# Tuning a nanobody against a helical face of cytochrome c

The binder covers a mostly helical surface on a cytochrome c from a Gemmatimonadota bacterium, where leucines, valines and a tyrosine lie among arginines and glutamates. Every structure and binding outcome here is a computer prediction, not a measurement.

The target: MAPIQSVAQEQEEEVPPAIEYRQSVMSAIAANRALLNAVIDDEVPYRNHLLAHAVSLNRLAVLAADIFPAGSGGDASRAKDEIWEDVEEFKAGLTAFQDASSELLESVYTGDLTAIQDAVGSVGSTCGGCHRPFRKPAN

The starting nanobody: EVQLVESGGGLVQPGGSLRLSCAASGGTGPIYNMGWFRQAPGKEREFVAAIHLPYGITAYADSVKGRFTISADNSKNTAYLQMNSLKPEDTAVYYCAKIENVDNYDWGQGTLVTVSS

Folding the sequences together gives this model.
């Protein structure tokens, strides 16, 4: 009989709090983007929520710059070591995300739905542009 | 219900400055988003600047970034637009807006800004 591997329950503290916090911030960003997409794709009738979602994303983008301190990588993290090795490229990716979130907020204030849709797409592009070089594959 | 009263418009030379004010009254509940729009002759109304309260998050049209500053005094329900380095292209009627959401704006009556030699 192959040895039964201990269940991860014995290792409940495998994810350091700093990494768990970062994962939660990234999950909040992903959820906020999902809300924006559902509204602009007319999957739900809540266009009157667009401004709230754009503001929330803007505030979350401010947090993104703080949540990658040195030493917060490792096996429990999906963050690649390149974040702390290619610092200027990583900072440029964060800046692109912050700038795209600001352009989205501006577009919502204009009331131009085409501009809003384009801006939501631009935010999505910055997520991929940062995740491909700096995030480990799932699992 | 909400009343928006703009003030501070006028005639100014290129390179000059003006400060617009917008006082909001008569509405119910807090005002979270206020902004400025402008309409030049023969053109559609366009976005200039907005501020989200209480966090003070600002947004600006590209044509005014670096020259205009929006601010607010939340205790007075008043938004301000400081306009510096004014250009003839800034000539327009400036409208204050209370922005509830993308399709729900309350507008002031407008104040004329003329930038001319």
């Amino acid at each position: 009989m192959a040895p039964i591997q201990s269940v991860a329950q014995e290792q409940e503290e495998e994810v350091p709090p700093a990494i768990e916090y970062r994962q939660s911030v990234m999950s909040a960003i992903a959820a906020n983007r999902a809300l924006l997409n559902a509204v602009i794709d007319d999957e739900v009738p809540y266009r009157n929520h667009l401004l709230a979602h754009a503001v929330s994303l803007n505030r979350l983008a401010v947090l993104a710059a703080d949540i990658f301190p040195a030493g917060s990588g490792g096996d429990a993290s999906r963050a690649k070591d390149e974040i702390w090795e290619d610092v200027e490229e990583f900072k440029a990716g964060l800046t692109a995300f912050q700038d795209a979130s600001s352009e989205l907020l501006e577009s919502v204030y204009t009331g131009d739905l085409t501009a809003i849709q384009d801006a939501v797409g631009s935010v999505g592009s910055t997520c991929g542009g940062c995740h491909r070089p700096f995030r480990k594959p799932a699992n | 219900e909400v009343q928006l009263v703009e003030s501070g418009g006028g005639l100014v030379q290129p390179g000059g400055s003006l400060r617009l004010s917008c006082a909001a009254s008569g509405g119910t509940g807090p005002i979270y988003n206020m902004g400025w729009f402008r309409q030049a002759p023969g053109k559609e109304r366009e976005f200039v600047a907005a501020i989200h309260l209480p966090y003070g998050i600002t947004a600006y049209a590209d044509s005014v970034k670096g020259r205009f500053t929006i601010s607010a005094d939340n205790s007075k329900n008043t938004a301000y637009l400081q306009m510096n380095s004014l250009k003839p292209e800034d000539t327009a009627v400036y409208y204050c807006a209370k922005i509830e959401n993308v399709d729900n704006y309350d507008w002031g009556q407008g104040t004329l800004v003329t930038v001319s030699s």

Numbering runs sequentially along each chain, without an antibody scheme. Each candidate is compared with its parent, the best design so far.

## N33H

The binder's Asn33, in CDR1, touches the target's Leu51 and Tyr109, hydrogen-bonding to the latter. Is N33H predicted to hold the target more firmly?

Yes, and it becomes the parent. Histidine keeps those contacts, and the binder's Tyr55 now reaches the target's Val55. The ring may fill the space better while preserving the bond.

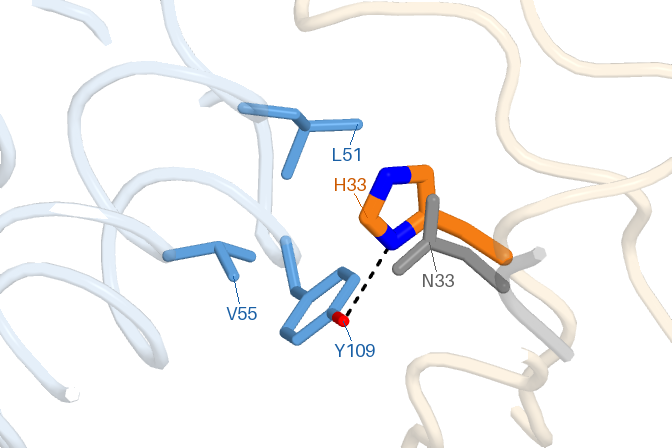
N33H near Leu51, Val55 and Tyr109, with the old side chain gray, the new orange and target residues blue. The close-ups each come from a single predicted structure, whose polar contacts are dashed; the description keeps to bonds found in a majority of the models.

## Y55R/V102E

The binder's Tyr55 (CDR2) and Val102 (CDR3) rest on the target's Val55 and Leu50, respectively. Does Y55R/V102E improve predicted affinity?

No, it is far poorer, with no reliable binding geometry. Both mutations put charge against hydrocarbon, a plausible cost, though their effects are inseparable.

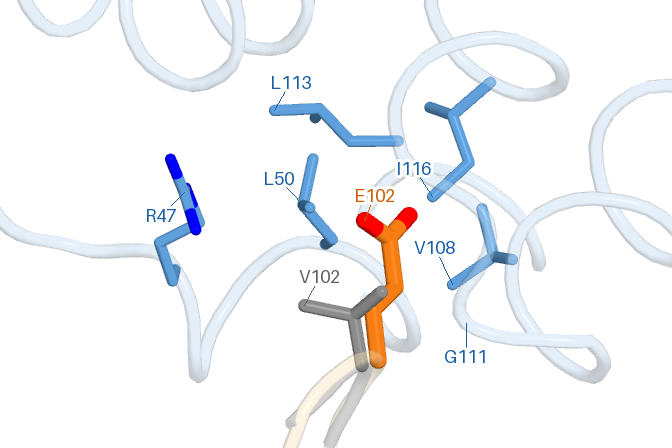
V102E overlaid on the parent's pose, near the target's Arg47, Leu50 and Val108.

## A59K

Ala59, in CDR2, lies against the target's Glu106 and Tyr109. Is A59K expected to bind less well?

Yes. Lysine adds the target's Leu105 and a hydrogen bond to its Ser102, but the binder's Lys65 loses a salt bridge to Glu106. The two lysines may compete.

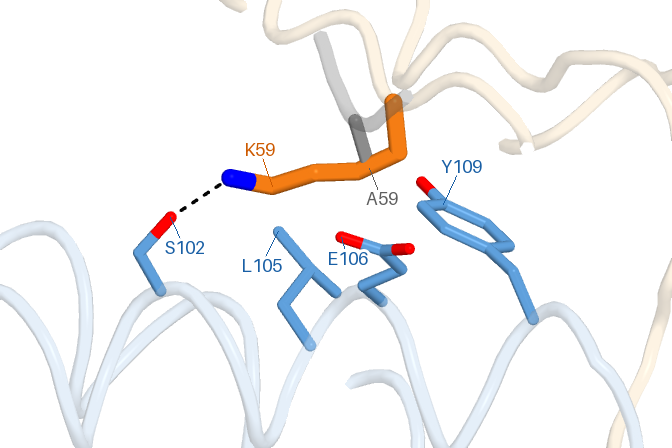
A59K beside the target's Ser102, Leu105, Glu106 and Tyr109.

## I51V/I57R

In CDR2, Ile51 grazes the target's Tyr109 and Ile57 leans on its Arg59. Is the prediction for I51V/I57R better, worse or a tie?

Far worse, and the model cannot place the binder dependably. Arginine facing arginine suggests repulsion, but the valine may contribute.

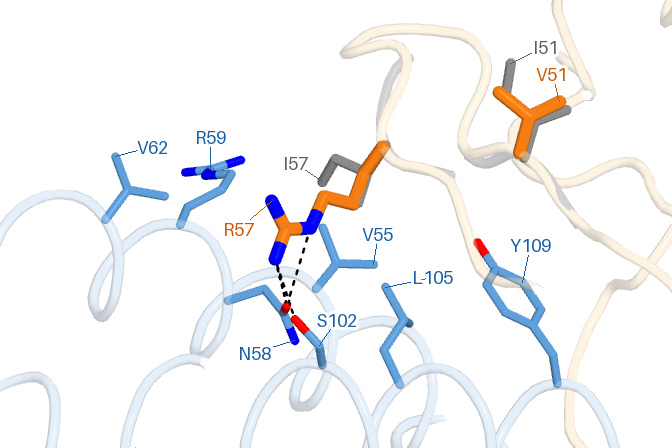
I51V/I57R with the target's Val55, Arg59, Leu105 and Tyr109.

## A50F/I57L

The binder's Ala50, in CDR2, sits against the target's Tyr109, and Ile57 against its Arg59. Does A50F/I57L tighten the modelled grip?

No, it is much looser, with no trustworthy pose. Phenylalanine may not fit where a methyl group did, although this pair cannot establish that.

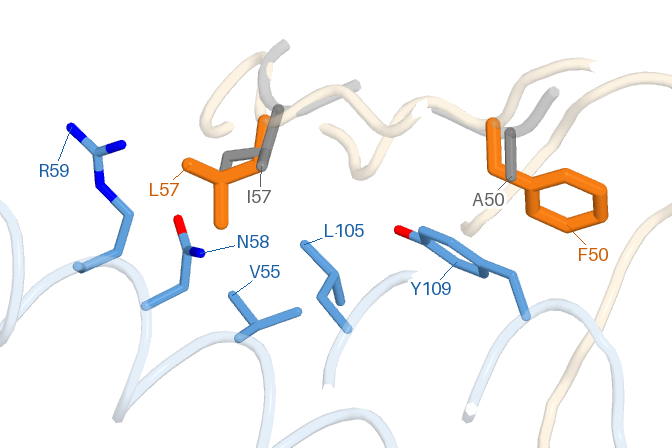
A50F/I57L with the target's Arg59, Leu105 and Tyr109.

## I57L

Now only Ile57, the neighbor of the target's Arg59, changes. Does I57L give better computed affinity?

No, about equal, so the parent stays. Leucine shifts onto the target's Val55, Asn58 and Leu105. Its tolerance points to A50F as the previous candidate's main problem.

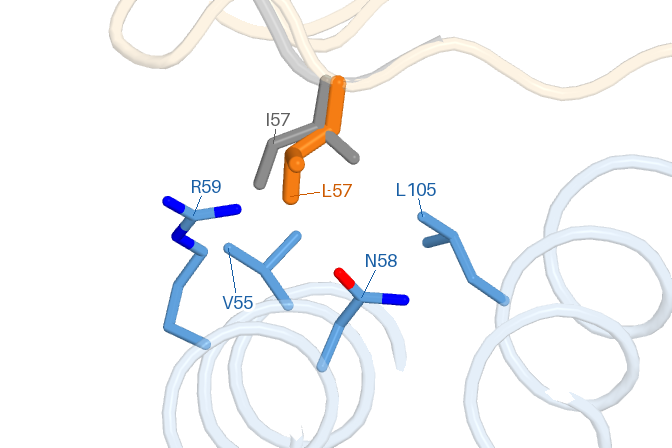
I57L among the target's Val55, Asn58, Arg59 and Leu105.

## D103E

Asp103, in CDR3, forms a salt bridge with the target's Arg47. Is D103E predicted to bind less well?

No, about as well, and the parent stands. The bridge survives, suggesting that either acid can reach.

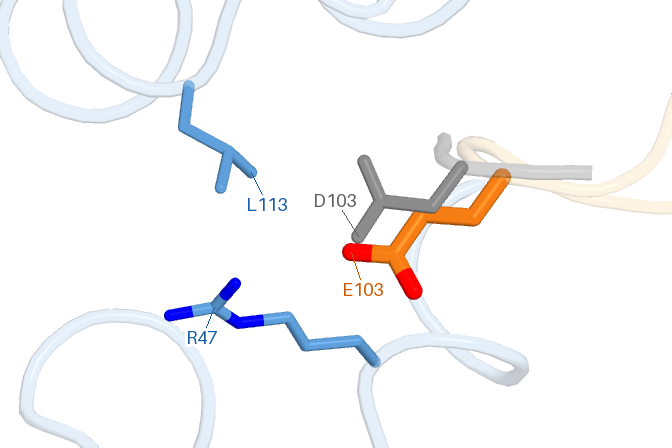
D103E near the target's Arg47 and Leu113.

## H52V

His52, in CDR2, touches the target's Val55 and shares a backbone hydrogen bond with its Tyr109. Is H52V a predicted gain, loss or tie?

A loss. Valine still meets Val55, but the bond disappears. The binder's Ala59 trades the target's Glu106 for Leu105, while its Phe47 and Tyr55 lose contacts. Histidine probably helps seat the loop.

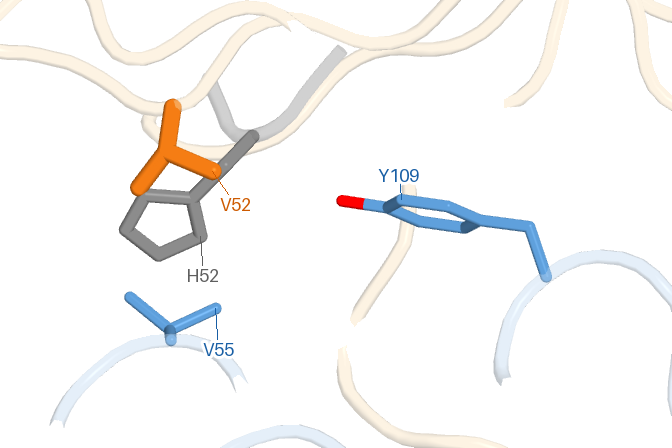
H52V beside the target's Val55 and Tyr109.

## I51F/N101L

The binder's Ile51 brushes the target's Tyr109, and Asn101, in CDR3, meets its Asn48. Should we expect firmer binding from I51F/N101L?

No, weaker. Phenylalanine finds no lasting partner, and leucine moves to the target's Leu51 and Ala52. New backbone hydrogen bonds form, but the binder's His33, His52 and Val102 lose close contact with the target's Tyr109, Val55 and Leu50, respectively. The rearrangement apparently costs more than it gains.

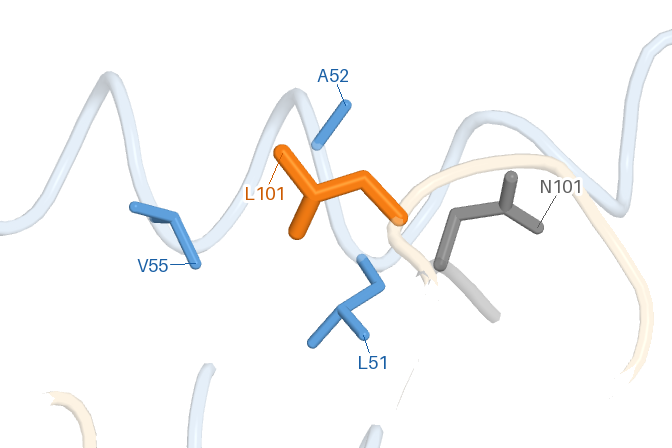
N101L near the target's Leu51, Ala52 and Val55, with the parent overlaid on the new pose.

## Y105S

Tyr105, in CDR3, hydrogen-bonds to the target's backbone at Tyr109 and Gly111. Does Y105S raise predicted affinity?

No, it is about equal, and the parent remains. Serine makes no persistent contact, so tyrosine's bonds may contribute little overall.

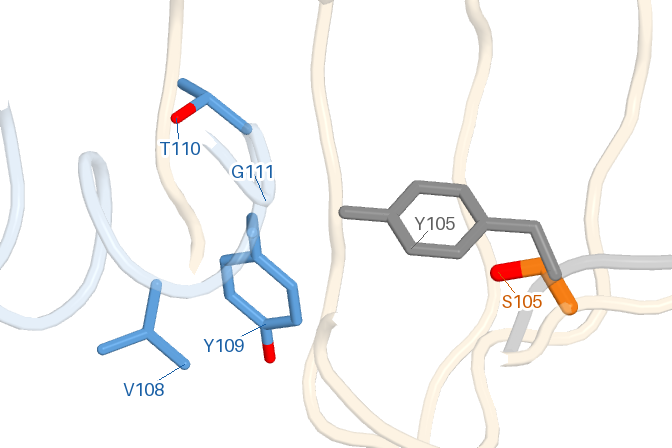
Y105S near the target's Val108, Tyr109, Thr110 and Gly111.

## A50L/Y55F

The binder's Ala50 abuts the target's Tyr109, and Tyr55 covers its Val55. Does A50L/Y55F bind less well in the model?

Yes, far less well, without a credible pose. Crowding at binder position 50 again seems likely, though losing the tyrosine hydroxyl could matter.

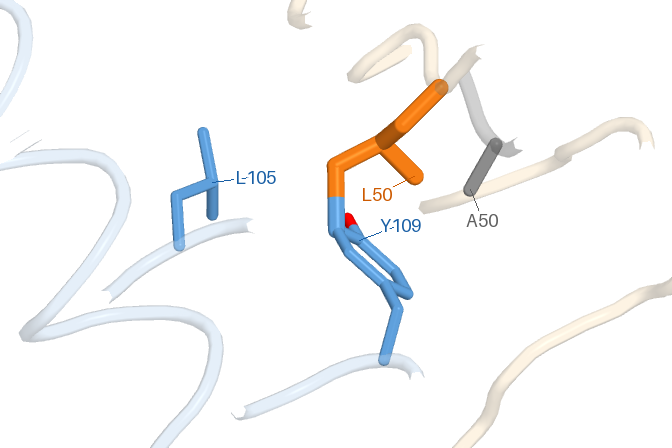
A50L with the target's Leu105 and Tyr109.

## A59E/I99L

Ala59 touches the target's Glu106 and Tyr109, and Ile99, in CDR3, also meets Tyr109. Is A59E/I99L computed to win, lose or draw?

It loses heavily, and its placement is uncertain. Glutamate may repel Glu106, or leucine may fit Tyr109 poorly. Since lysine also lost at binder position 59, size could matter there.

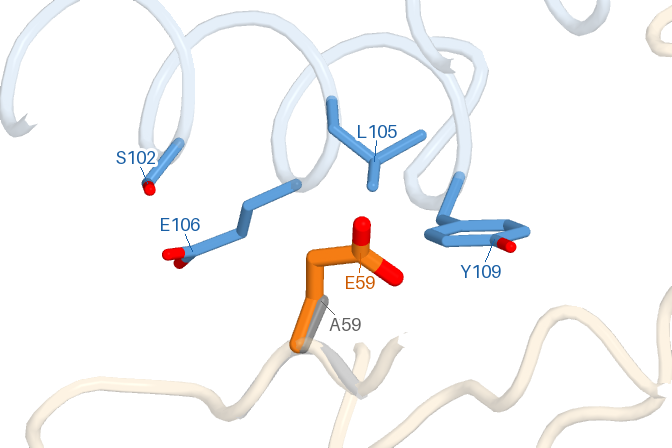
A59E overlaid on the parent's pose, near the target's Glu106 and Tyr109.

## A50F/H52V

The binder's Ala50 and His52 both engage the target's Tyr109, and His52 also its Val55. Is A50F/H52V expected to hold more firmly?

No, far less firmly, and no convincing pose emerges. H52V alone cost less, which again implicates bulk at binder position 50.

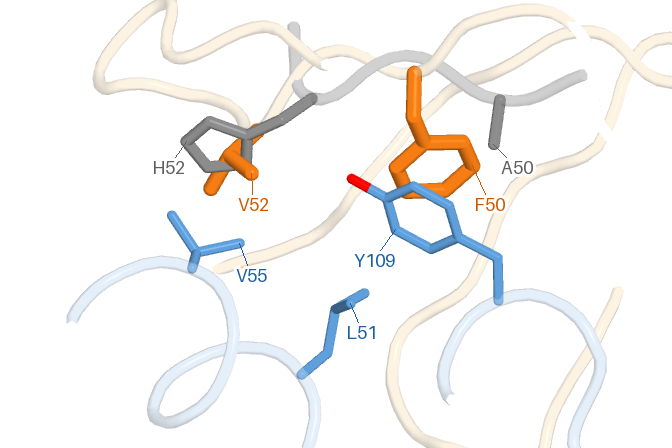
A50F/H52V with the target's Leu51, Val55 and Tyr109.

## D103T/Y105F

The binder's Asp103 pairs with the target's Arg47, while Tyr105 bonds to its backbone. Does D103T/Y105F improve modelled affinity?

No, it is poorer. Threonine loses the bridge, and phenylalanine only skims the target's Tyr109, Thr110 and Gly111. Because Y105S shed the same bonds harmlessly, the bridge is the likelier cause.

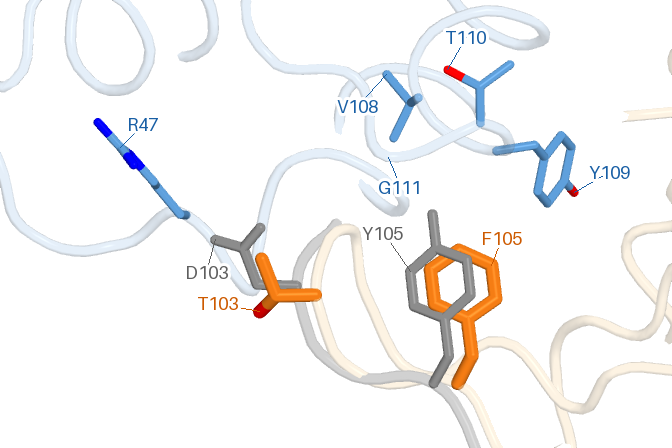
D103T/Y105F near the target's Arg47, Tyr109, Thr110 and Gly111.

## Y105R

The binder's Tyr105 reaches the target's backbone at Tyr109 and Gly111. Is Y105R predicted to bind less well?

No, it binds better and becomes the parent. Arginine keeps the bond to Tyr109, so contacts alone do not explain the gain. A target helix ends here, and its exposed carbonyls may favor a positive charge.

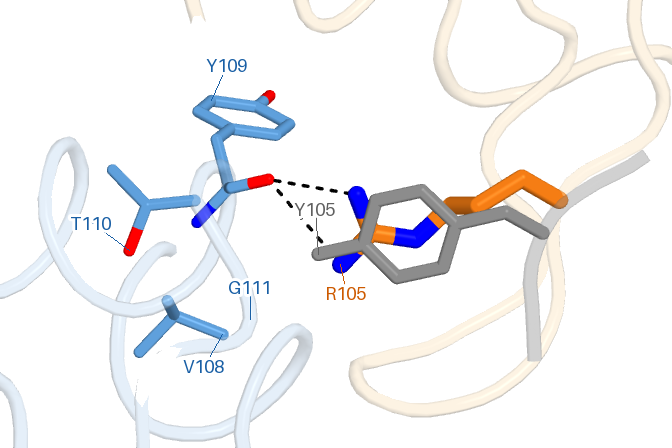
Y105R near the target's Val108, Tyr109, Thr110 and Gly111.

## H33Q/Y55M

The binder's His33 touches the target's Leu51 and bonds to its Tyr109, while Tyr55 spans its Val55 and Arg59. Is the forecast for H33Q/Y55M better, worse or level?

Far worse, with no dependable arrangement. Two rings give way to flexible chains, perhaps loosening the fit, and either mutation could be responsible.

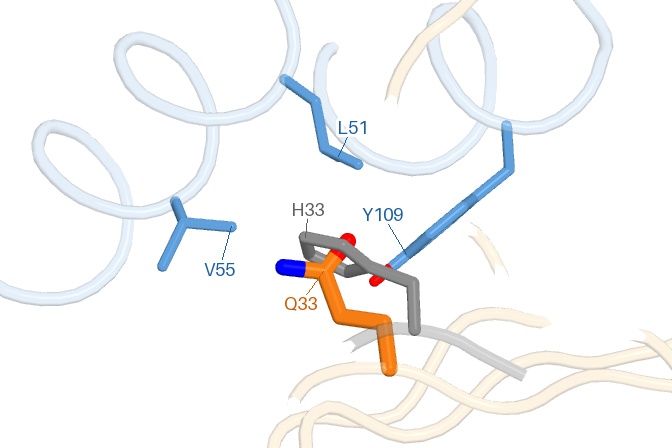
H33Q with the target's Leu51, Val55 and Tyr109.

## P54V/N101D

Pro54, in CDR2, has no lasting target contact, and the binder's Asn101 touches the target's Asn48. Does P54V/N101D strengthen the predicted hold?

Yes, and both mutations are kept. Valine stays off the target and aspartate still meets Asn48, so the contacts offer no explanation. Loop flexibility or attraction to the target's Arg47 might help, but neither mutation is tested alone.

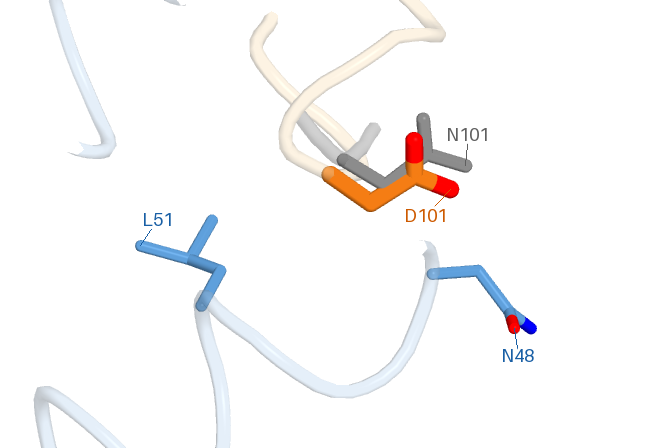
N101D beside the target's Asn48 and Leu51.

## What the target wants

The best design, N33H/P54V/N101D/Y105R, is predicted to bind far better than the start, with a confidently modelled interface.

Its sequence: EVQLVESGGGLVQPGGSLRLSCAASGGTGPIYHMGWFRQAPGKEREFVAAIHLVYGITAYADSVKGRFTISADNSKNTAYLQMNSLKPEDTAVYYCAKIEDVDNRDWGQGTLVTVSS

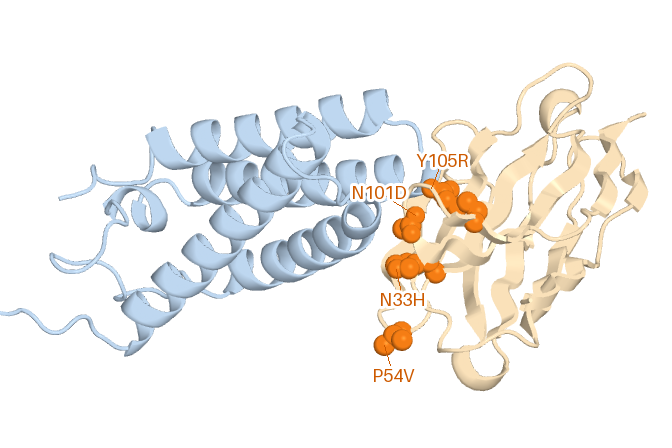
The final complex, with the target pale blue, the binder pale orange and mutated side chains as orange spheres.

The predictions favor a close fit around the target's Tyr109: hydrogen-bonding histidine at binder position 33, small alanines at 50 and 59, and Phe47 and Ile99 alongside. Over the target's Val55 and Arg59, they favor the binder's His52 and Tyr55, with isoleucine or leucine at 57. The binder's Val102 covers the target's Leu50 and Val108.

At the edges, they favor an acid at binder position 103 for the target's Arg47, Lys65 for its Glu103 and Glu106, and arginine at binder position 105 for the helix end. The binder's Val54 and Asp101 are supported only together.

They disfavor lysine at binder position 59 and valine at 52. On the less certain evidence of paired mutations, they also argue against bulk at 50, charge on hydrophobic patches, and like charges facing the target's Arg59 or Glu106.